# Nanobody mutations against a Simonsiella muelleri HlyB domain protein

The target is the haemolysin activator HlyB C-terminal domain-containing protein of Simonsiella muelleri.

Target sequence: MKTERVISRGQKHITYAHLGVDYLNILSEFGGSKIDMQSPKLGVVQTGLSHSQTLDSGIWISGFTVERGTGLFGAKDLDTSPFSSHFTNFLANTSLAQYRRKGNWIIRNQHTLAAQHSDDDLYSTKQISITDRNSVRGFNQYSLNGNTGIYAQNTLFAKKYLPNQFSIEPYIGIDGGWVKDEGWQRAFGGAVGLNVAYGNHWQMGVESAYGFAFSKNSDKIRQRQITASLRMMF

Starting nanobody, numbered sequentially: QVQLVESGGGLVQAGGSLRLSCAASGIDILLADLAWYRQDPGKQRALVARIDIAGFTNYDDSVKGRFTISRDNAKNTVHLQMNSLKPEDTAVYYCNAQSEQTGRQYWGQGTQVTVSS

Modelled complex:
């Protein structure tokens, strides 16, 4: 359950506060037995601020959230798990999109940055991950998570409207992130892709992404992920 | 729950003007691309005017210079000023919003515009 209240709204901005309560109950089993370290029961209270601002040729969005793991809904620490159901977690994010027209193309550079910090031992469902689709692209079988971390994703889009309601949108991106998991670990990524749309009826996309990561022990991980998507609207 | 509610349609004589309005709830139009579409019976919806999140506008050739799309982010509304109306402009007009964050599109129920000669 989440409640939002607009604090300020204008022609070039909106600012709101939010308050939310979440319950998460995950059961993980092996051979019919519960795996306590992967079976969190969490009652989470959240509060924060969000600000969106139009610029001359773009939009800037920022948010800050504090999460508090509590005893709500019967959540409690398990003796058999090193992870805490009582925690404090700070989350910050910002994004910037800028647009310019160049001939028949609309160029958009988009930048996202997110950070998280907690001094508590969080279950994985509350840790920051830097190796997923919304962070450092290109990983499919490698995961870097932690209680504290930061990532940035940067994409340059070029969109062209074509005859008969078609549009194409090639893009290229570069990403980076750091996370604390038994020391600081890093990941970097890049992506190229293409979106194609037909009016308001459908859009499809293909992306090839490449990721590499350095562990604290100088291990080098390299992965590639190819993704396709289709969205239909009637 | 996202809702788009159009108003301002009706019957007008050729050469007249109408101002369509679309009130949005459940979505902040500051973070959305906005458009007006028209639909003739038995045909697909066709783009009339679009205004994106950065304020860039695009119009169908048949309405350039006569129609103006605008957004009022403070009131969470989008408008279509329709001047020098022609009988050919007769159609059902739909408000459209596409979230910049999710890519999801939302549609209003439409408002009838009828231009008599």
């Amino acid at each position: 359950m989440k409640t939002e209240r607009v604090i300020s709204r204008g022609q070039k901005h909106i600012t709101y506060a939010h308050l939310g309560v979440d319950y998460l109950n995950i059961l993980s089993e092996f051979g019919g037995s519960k795996i306590d370290m992967q079976s969190p029961k969490l009652g989470v209270v959240q509060t924060g601020l969000s600000h969106s601002q139009t610029l001359d040729s773009g939009i800037w969005i920022s948010g800050f959230t504090v999460e508090r793991g509590t005893g709500l809904f019967g959540a409690k620490d398990l003796d058999t798990s090193p992870f805490s159901s009582h925690f404090t977690n700070f989350l910050a994010n910002t994004s910037l999109a800028q647009y310019r027209r160049k001939g028949n193309w609309i160029i958009r550079n988009q930048h996202t940055l997110a950070a998280q910090h907690s001094d508590d031992d969080l279950y994985s469902t509350k840790q920051i991950s830097i190796t997923d689709r919304n962070s450092v692209r290109g990983f499919n079988q490698y995961s870097l998570n932690g209680n504290t971390g930061i990532y940035a994703q940067n994409t340059l889009f070029a969109k062209k409207y074509l005859p008969n309601q078609f549009s194409i949108e090639p893009y290229i991106g570069i990403d980076g992130g750091w996370v604390k998991d038994e020391g600081w670990q890093r990941a970097f990524g890049g992506a190229v892709g293409l979106n194609v749309a037909y009016g308001n009826h459908w859009q499809m996309g293909v992306e090839s992404a490449y990721g590499f990561a350095f562990s604290k022990n100088s291990d080098k991980i390299r992965q590639r992920q190819i993704t396709a998507s289709l969205r239909m609207m009637f | 729950q996202v809702q788009l509610v159009e108003s301002g349609g009706g019957l007008v004589q050729a050469g007249g003007s109408l101002r369509l309005s679309c009130a949005a709830s459940g979505i902040d139009i500051l973070l959305a691309d906005l458009a007006w579409y028209r639909q003739d019976p038995g045909k697909q919806r066709a783009l009339v005017a679009r205004i994106d999140i950065a304020g860039f506008t695009n119009y169908d050739d048949s309405v350039k210079g006569r129609f103006t799309i605008s957004r009022d982010n403070a009131k969470n509304t989008v408008h279509l000023q329709m001047n020098s109306l022609k009988p050919e402009d007769t159609a059902v007009y739909y408000c459209n919003a596409q979230s910049e964050q999710t890519g999801r599109q939302y549609w209003g129920q439409g408002t009838q515009v009828t231009v008599s000669s």

All structures and effects described here come from computational predictions of the binding interface, not from measurements.

## Trial 1: L30M and A54P

The binder changes from L to M at position 30 in CDR1 and A to P at position 54 in CDR2. The starting design has no reliable placement, so neither original residue has assignable contacts. The predicted effect on affinity is beneficial.

M30 lies against target H13, I14, S52 and T54, and P54 against target Y99. Flexible methionine may mould to the strands while proline stiffens CDR2. This variant becomes the parent sequence.

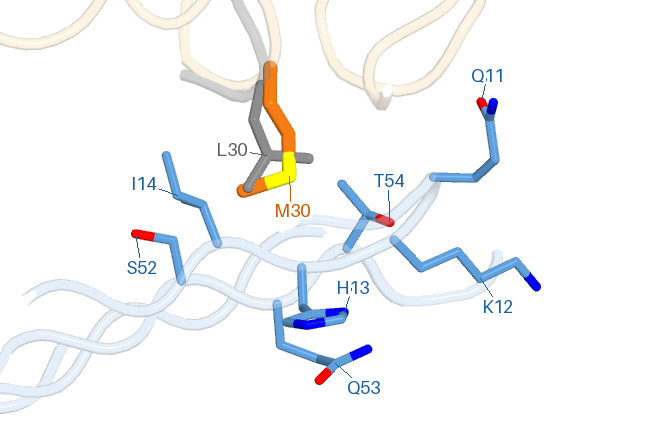
L30M near target H13, I14, S52 and T54, with the old side chain gray, the new one orange and target residues blue. Here and below, any dashes link polar atoms that lie close in one sampled model; the description keeps to bonds found in a majority of the models.

## Trial 2: P54L and N58R

The CDR2 mutations are P to L at position 54 and N to R at position 58. P54 rests on target Y99, while N58 grazes target Y161. The computed binding call is a loss.

The variant cannot be placed reliably. Losing proline may relax the loop, or arginine may suit its surroundings poorly. The parent sequence stays.

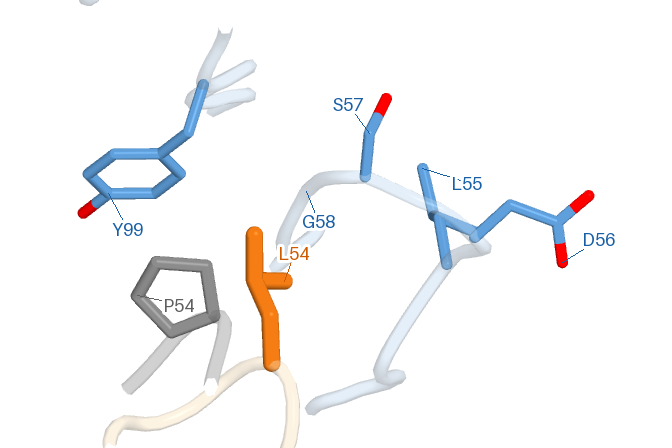
P54L beside target S57, G58 and Y99.

## Trial 3: I53V, Q98R and Q105N

This trial combines I to V at position 53 in CDR2 with Q to R at position 98 and Q to N at position 105 in CDR3. I53 contacts target I59, and Q98 brushes target N200, Q203 and M233. Q105 touches target N200 and M233 and hydrogen-bonds to the N200 backbone. With these mutations, the binder's hold is predicted to tighten.

V53 keeps the I59 contact and N105 bonds to N200. R98 hydrogen-bonds to Q203, despite the like charge of target R231 nearby. Binder D28 gains packing and a hydrogen bond with target Y16, while binder Y37 loses its bond to N200. The new polar contacts probably outweigh the costs, and all three mutations carry forward.

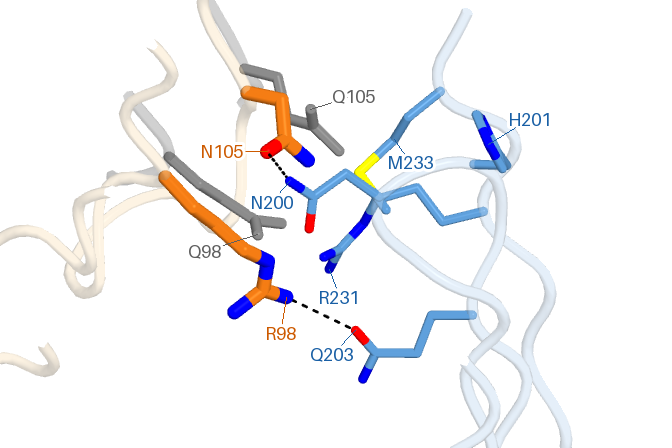
Q105N and Q98R near target N200, Q203, R231 and M233.

## Trial 4: L31G, E100D and N105Y

The mutations are L to G at position 31, E to D at position 100 and N to Y at position 105. L31 sits against target S52 and I59, E100 hydrogen-bonds to target Y99, and N105 bonds to target N200. The target is expected to find this variant a much looser partner.

No dependable pose emerges. Glycine removes a hydrophobic side chain, aspartate has less reach and tyrosine may crowd the N200 loop. The variant is dropped.

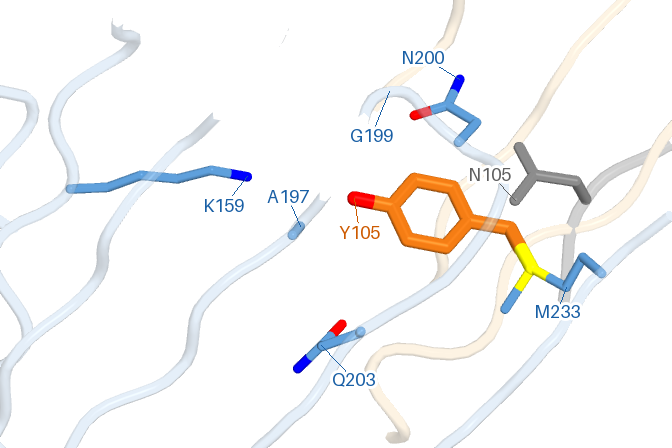
N105Y near target G199, N200, Q203 and M233.

## Trial 5: D28G, D52H and P54F

Here D goes to G at position 28, D to H at position 52 and P to F at position 54. D28 forms a salt bridge with target R9, hydrogen-bonds to target Y16 and touches target I14. D52 skims target I106, and P54 meets target Y99. The variant is modelled as a severely compromised binder.

Its placement is uncertain. Losing the D28 carboxylate or the proline ring could explain this, and the histidine's own effect cannot be separated. None carries forward.

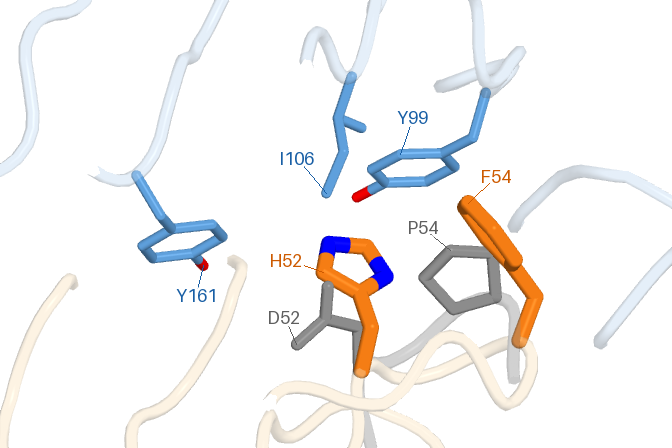
P54F and D52H near target Y99, I106 and Y161.

## Trial 6: D28Q, D52S and F56L

The binder takes D to Q at position 28, D to S at position 52 and F to L at position 56. D28 pairs with target R9, D52 lightly touches target I106, and F56 nestles among target Y99, R100, R101 and I106. Incorporating these mutations is predicted to reduce affinity sharply.

No reliable complex results. Neutral glutamine cannot form the salt bridge, and leucine probably covers less of the target than phenylalanine. The parent sequence is kept.

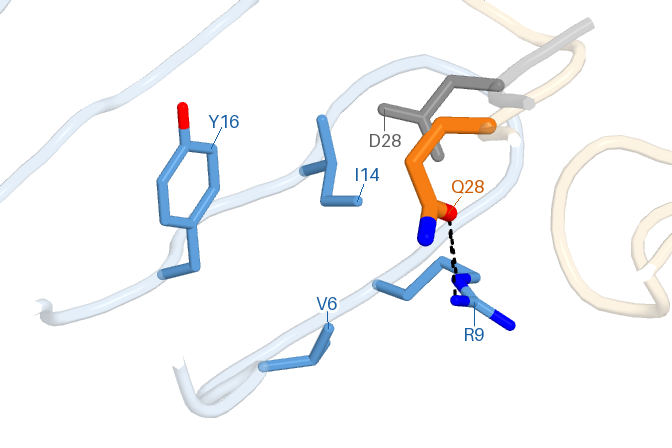
D28Q near target V6, R9, I14 and Y16.

## Trial 7: R50Y, D52Y and E100D

The mutations are R to Y at position 50, D to Y at position 52 and E to D at position 100. R50 leans on target Y161, D52 grazes target I106, and E100 bonds to target Y99. The expected effect on affinity is detrimental.

The pose becomes uncertain. Neighbouring tyrosines may overfill the space, or the shorter acid may miss Y99. The variant is set aside.

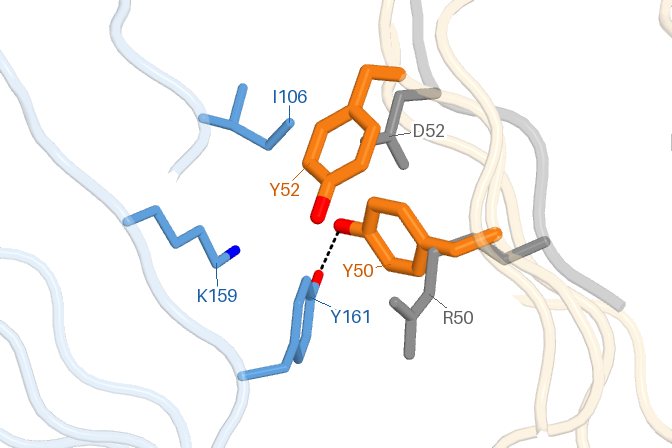
D52Y and R50Y near target I106, K159 and Y161.

## Trial 8: D28Q, P54V and F56K

This trial makes D to Q at position 28, P to V at position 54 and F to K at position 56. D28 engages target R9 and Y16, P54 meets target Y99, and F56 contacts the target's Y99 to R101 stretch and I106. The predicted binding call is a large loss.

No trustworthy pose remains. Besides the missing D28 charge and proline ring, lysine may be repelled by R100 and R101. The parent sequence stands.

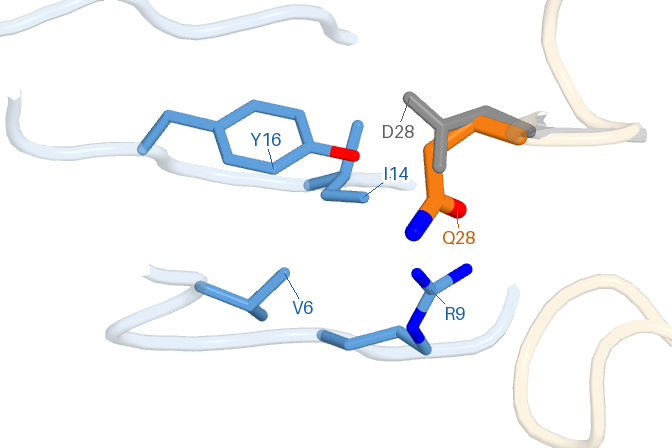
D28Q, overlaid on the earlier design's pose, near target R9, I14 and Y16.

## Trial 9: F56G, T57K and G103A

The changes are F to G at position 56, T to K at position 57 and G to A at position 103. F56 covers target Y99, R100, R101 and I106, the T57 backbone hydrogen-bonds to R101, and G103 brushes target R231 and M233. With these present, the binder's hold is expected to loosen greatly.

The variant has no settled placement. Removing the aromatic ring and adding positive charge beside R101 are plausible causes. Nothing is retained.

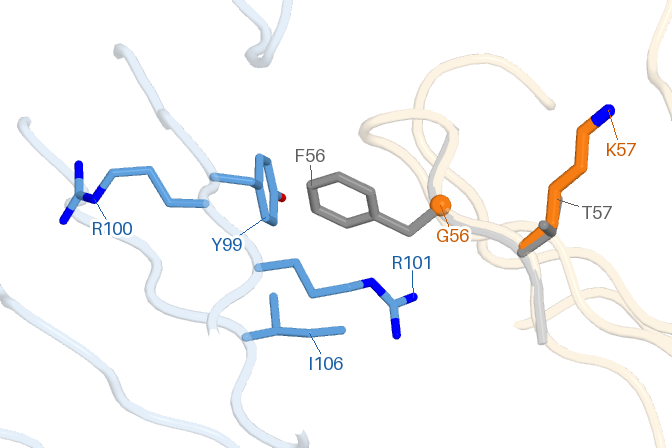
F56G and T57K, overlaid on the earlier design's pose, near target Y99, R100, R101 and I106.

## Trial 10: P54Y, R98Y and E100L

The binder receives P to Y at position 54, R to Y at position 98 and E to L at position 100. P54 and E100 both engage target Y99, while R98 bonds to target Q203 near target R231. The target is predicted to find this a far looser partner.

Placement is again unreliable. Leucine cannot replace the E100 hydrogen bond, and the tyrosines may fit poorly, apparently outweighing any relief from repulsion at R231. The variant is discarded.

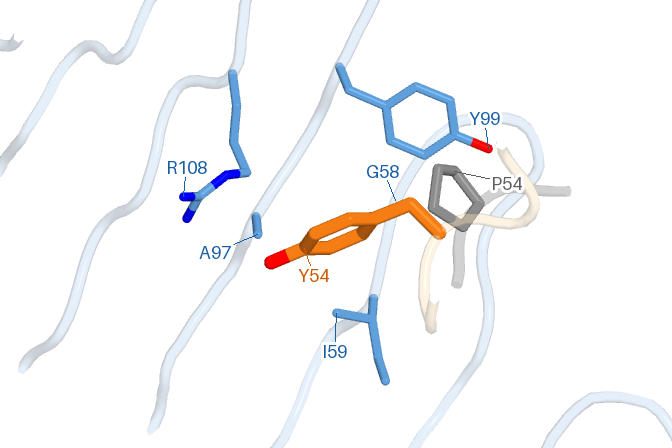
P54Y near target I59, Y99 and R108.

## Trial 11: R50Q and P54T

The mutations are R to Q at position 50 and P to T at position 54, whose original side chains rest on target Y161 and Y99 respectively. The variant is computed to be a compromised binder.

It lacks a convincing pose. Glutamine may cover Y161 less well, and threonine lacks proline's backbone constraint. The parent sequence is unchanged.

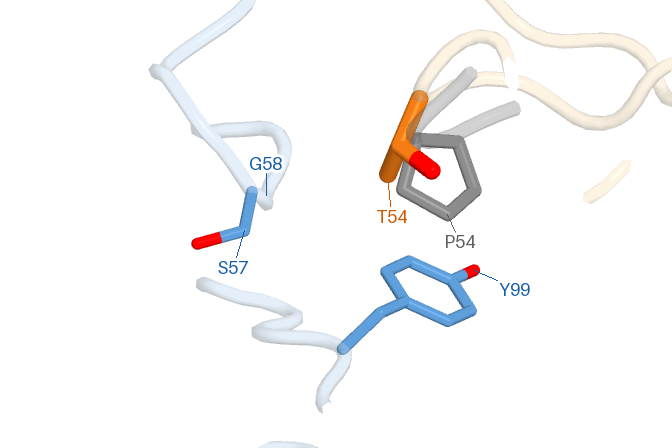
P54T beside target S57, G58 and Y99.

## Trial 12: F56V, T57Y and N105M

This trial combines F to V at position 56, T to Y at position 57 and N to M at position 105. F56 and the T57 backbone engage the strand around target R101, while N105 bonds to target N200. These mutations are expected to reduce affinity greatly.

No dependable complex appears. Valine probably leaves a gap, and methionine lacks the hydrogen-bonding amide. None is kept.

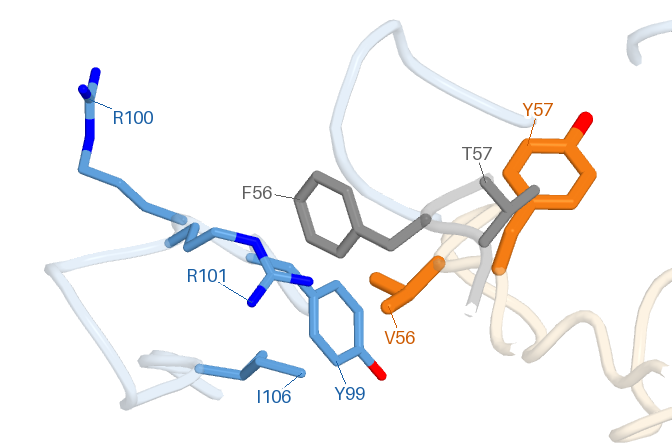
F56V and T57Y near target Y99, R100, R101 and I106.

## Trial 13: D52H, N58D and R104Q

The mutations are D to H at position 52, N to D at position 58 and R to Q at position 104. D52 just reaches target I106, while N58 and R104 have no consistent contacts. The predicted effect on affinity is strongly beneficial.

H52 sits against target I106 and Y161, D58 forms a salt bridge with target R101, and Q104 touches target R231. Binder D33 gains a salt bridge with target K159, plus packing and a hydrogen bond with Y161. Binder D28 and M30 lose contact with target I14, and M30 also with target K12.

Better charge matching and packing probably explain the gain, though no mutation is isolated. D52H also appears in trial 5, suggesting that its partners cause that loss or that histidine depends on context. All three carry forward.

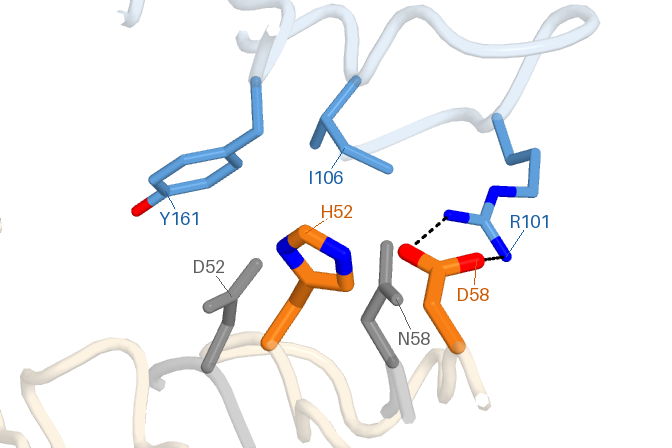
D52H and N58D near target R101, I106 and Y161.

## Trial 14: R50M, V53D and R98S

The binder changes R to M at position 50, V to D at position 53 and R to S at position 98. V53 lies against target I59 and Y99. Both arginines now rest on target Y161, and R98 also hydrogen-bonds to target S167. The computed binding call is a heavy loss.

The pose is no longer reliable. Aspartate likely puts charge into a hydrophobic contact, while serine lacks arginine's reach. The parent sequence stays.

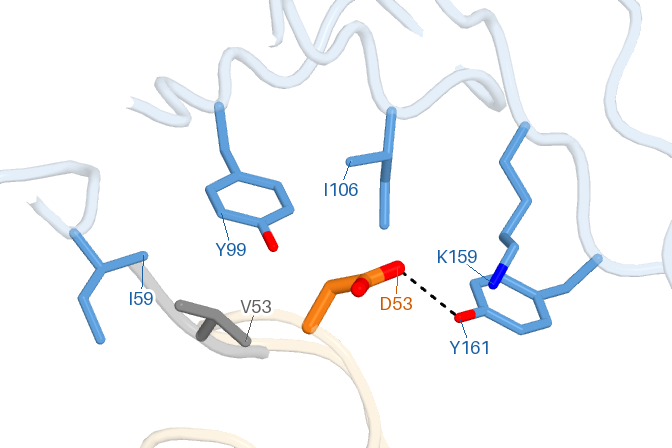
V53D near target I59, Y99, I106 and Y161.

## Final design

The best design comes from trial 13 and carries L30M, D52H, I53V, A54P, N58D, Q98R, R104Q and Q105N. It has a confidently modelled interface and is predicted to bind far better than the start.

Final sequence: QVQLVESGGGLVQAGGSLRLSCAASGIDIMLADLAWYRQDPGKQRALVARIHVPGFTDYDDSVKGRFTISRDNAKNTVHLQMNSLKPEDTAVYYCNARSEQTGQNYWGQGTQVTVSS

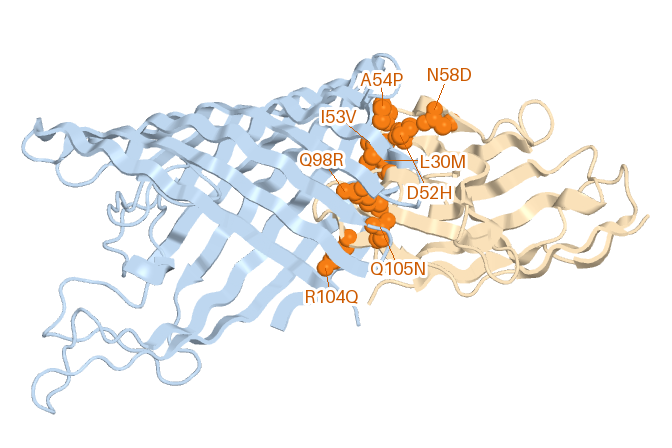
The final complex, with the target pale blue, the binder pale orange and side chains that differ from the start as orange spheres.

## What the target wants

The predictions favor acids facing the target's basic residues: binder D28, D33, D58 and E100 pair with target R9, K159, R101 and R108, respectively.

They also favor hydrophobic packing on the strands. Binder M30 meets target H13, S52 and T54, binder L31 and V53 cover target I59, and binder P54 rests on target Y99. Aromatic F56 lies on target R100, R101 and I106, while binder R50, H52 and R98 surround target Y161.

At the edge, the binder's amides Q104 and N105 suit target R231 and G199. The framework contributes too, with binder D72, N73, A74 and N76 against target R9 to Q11, and binder Q44 and W107 against the target's Y198, Q165 and N200.

The predictions disfavor neutralizing binder D28, shortening E100, replacing P54, F56 or the arginines at 50 and 98, and adding positive charge at 56 to 58. Every trial changes several residues, so these preferences remain inferences from combinations.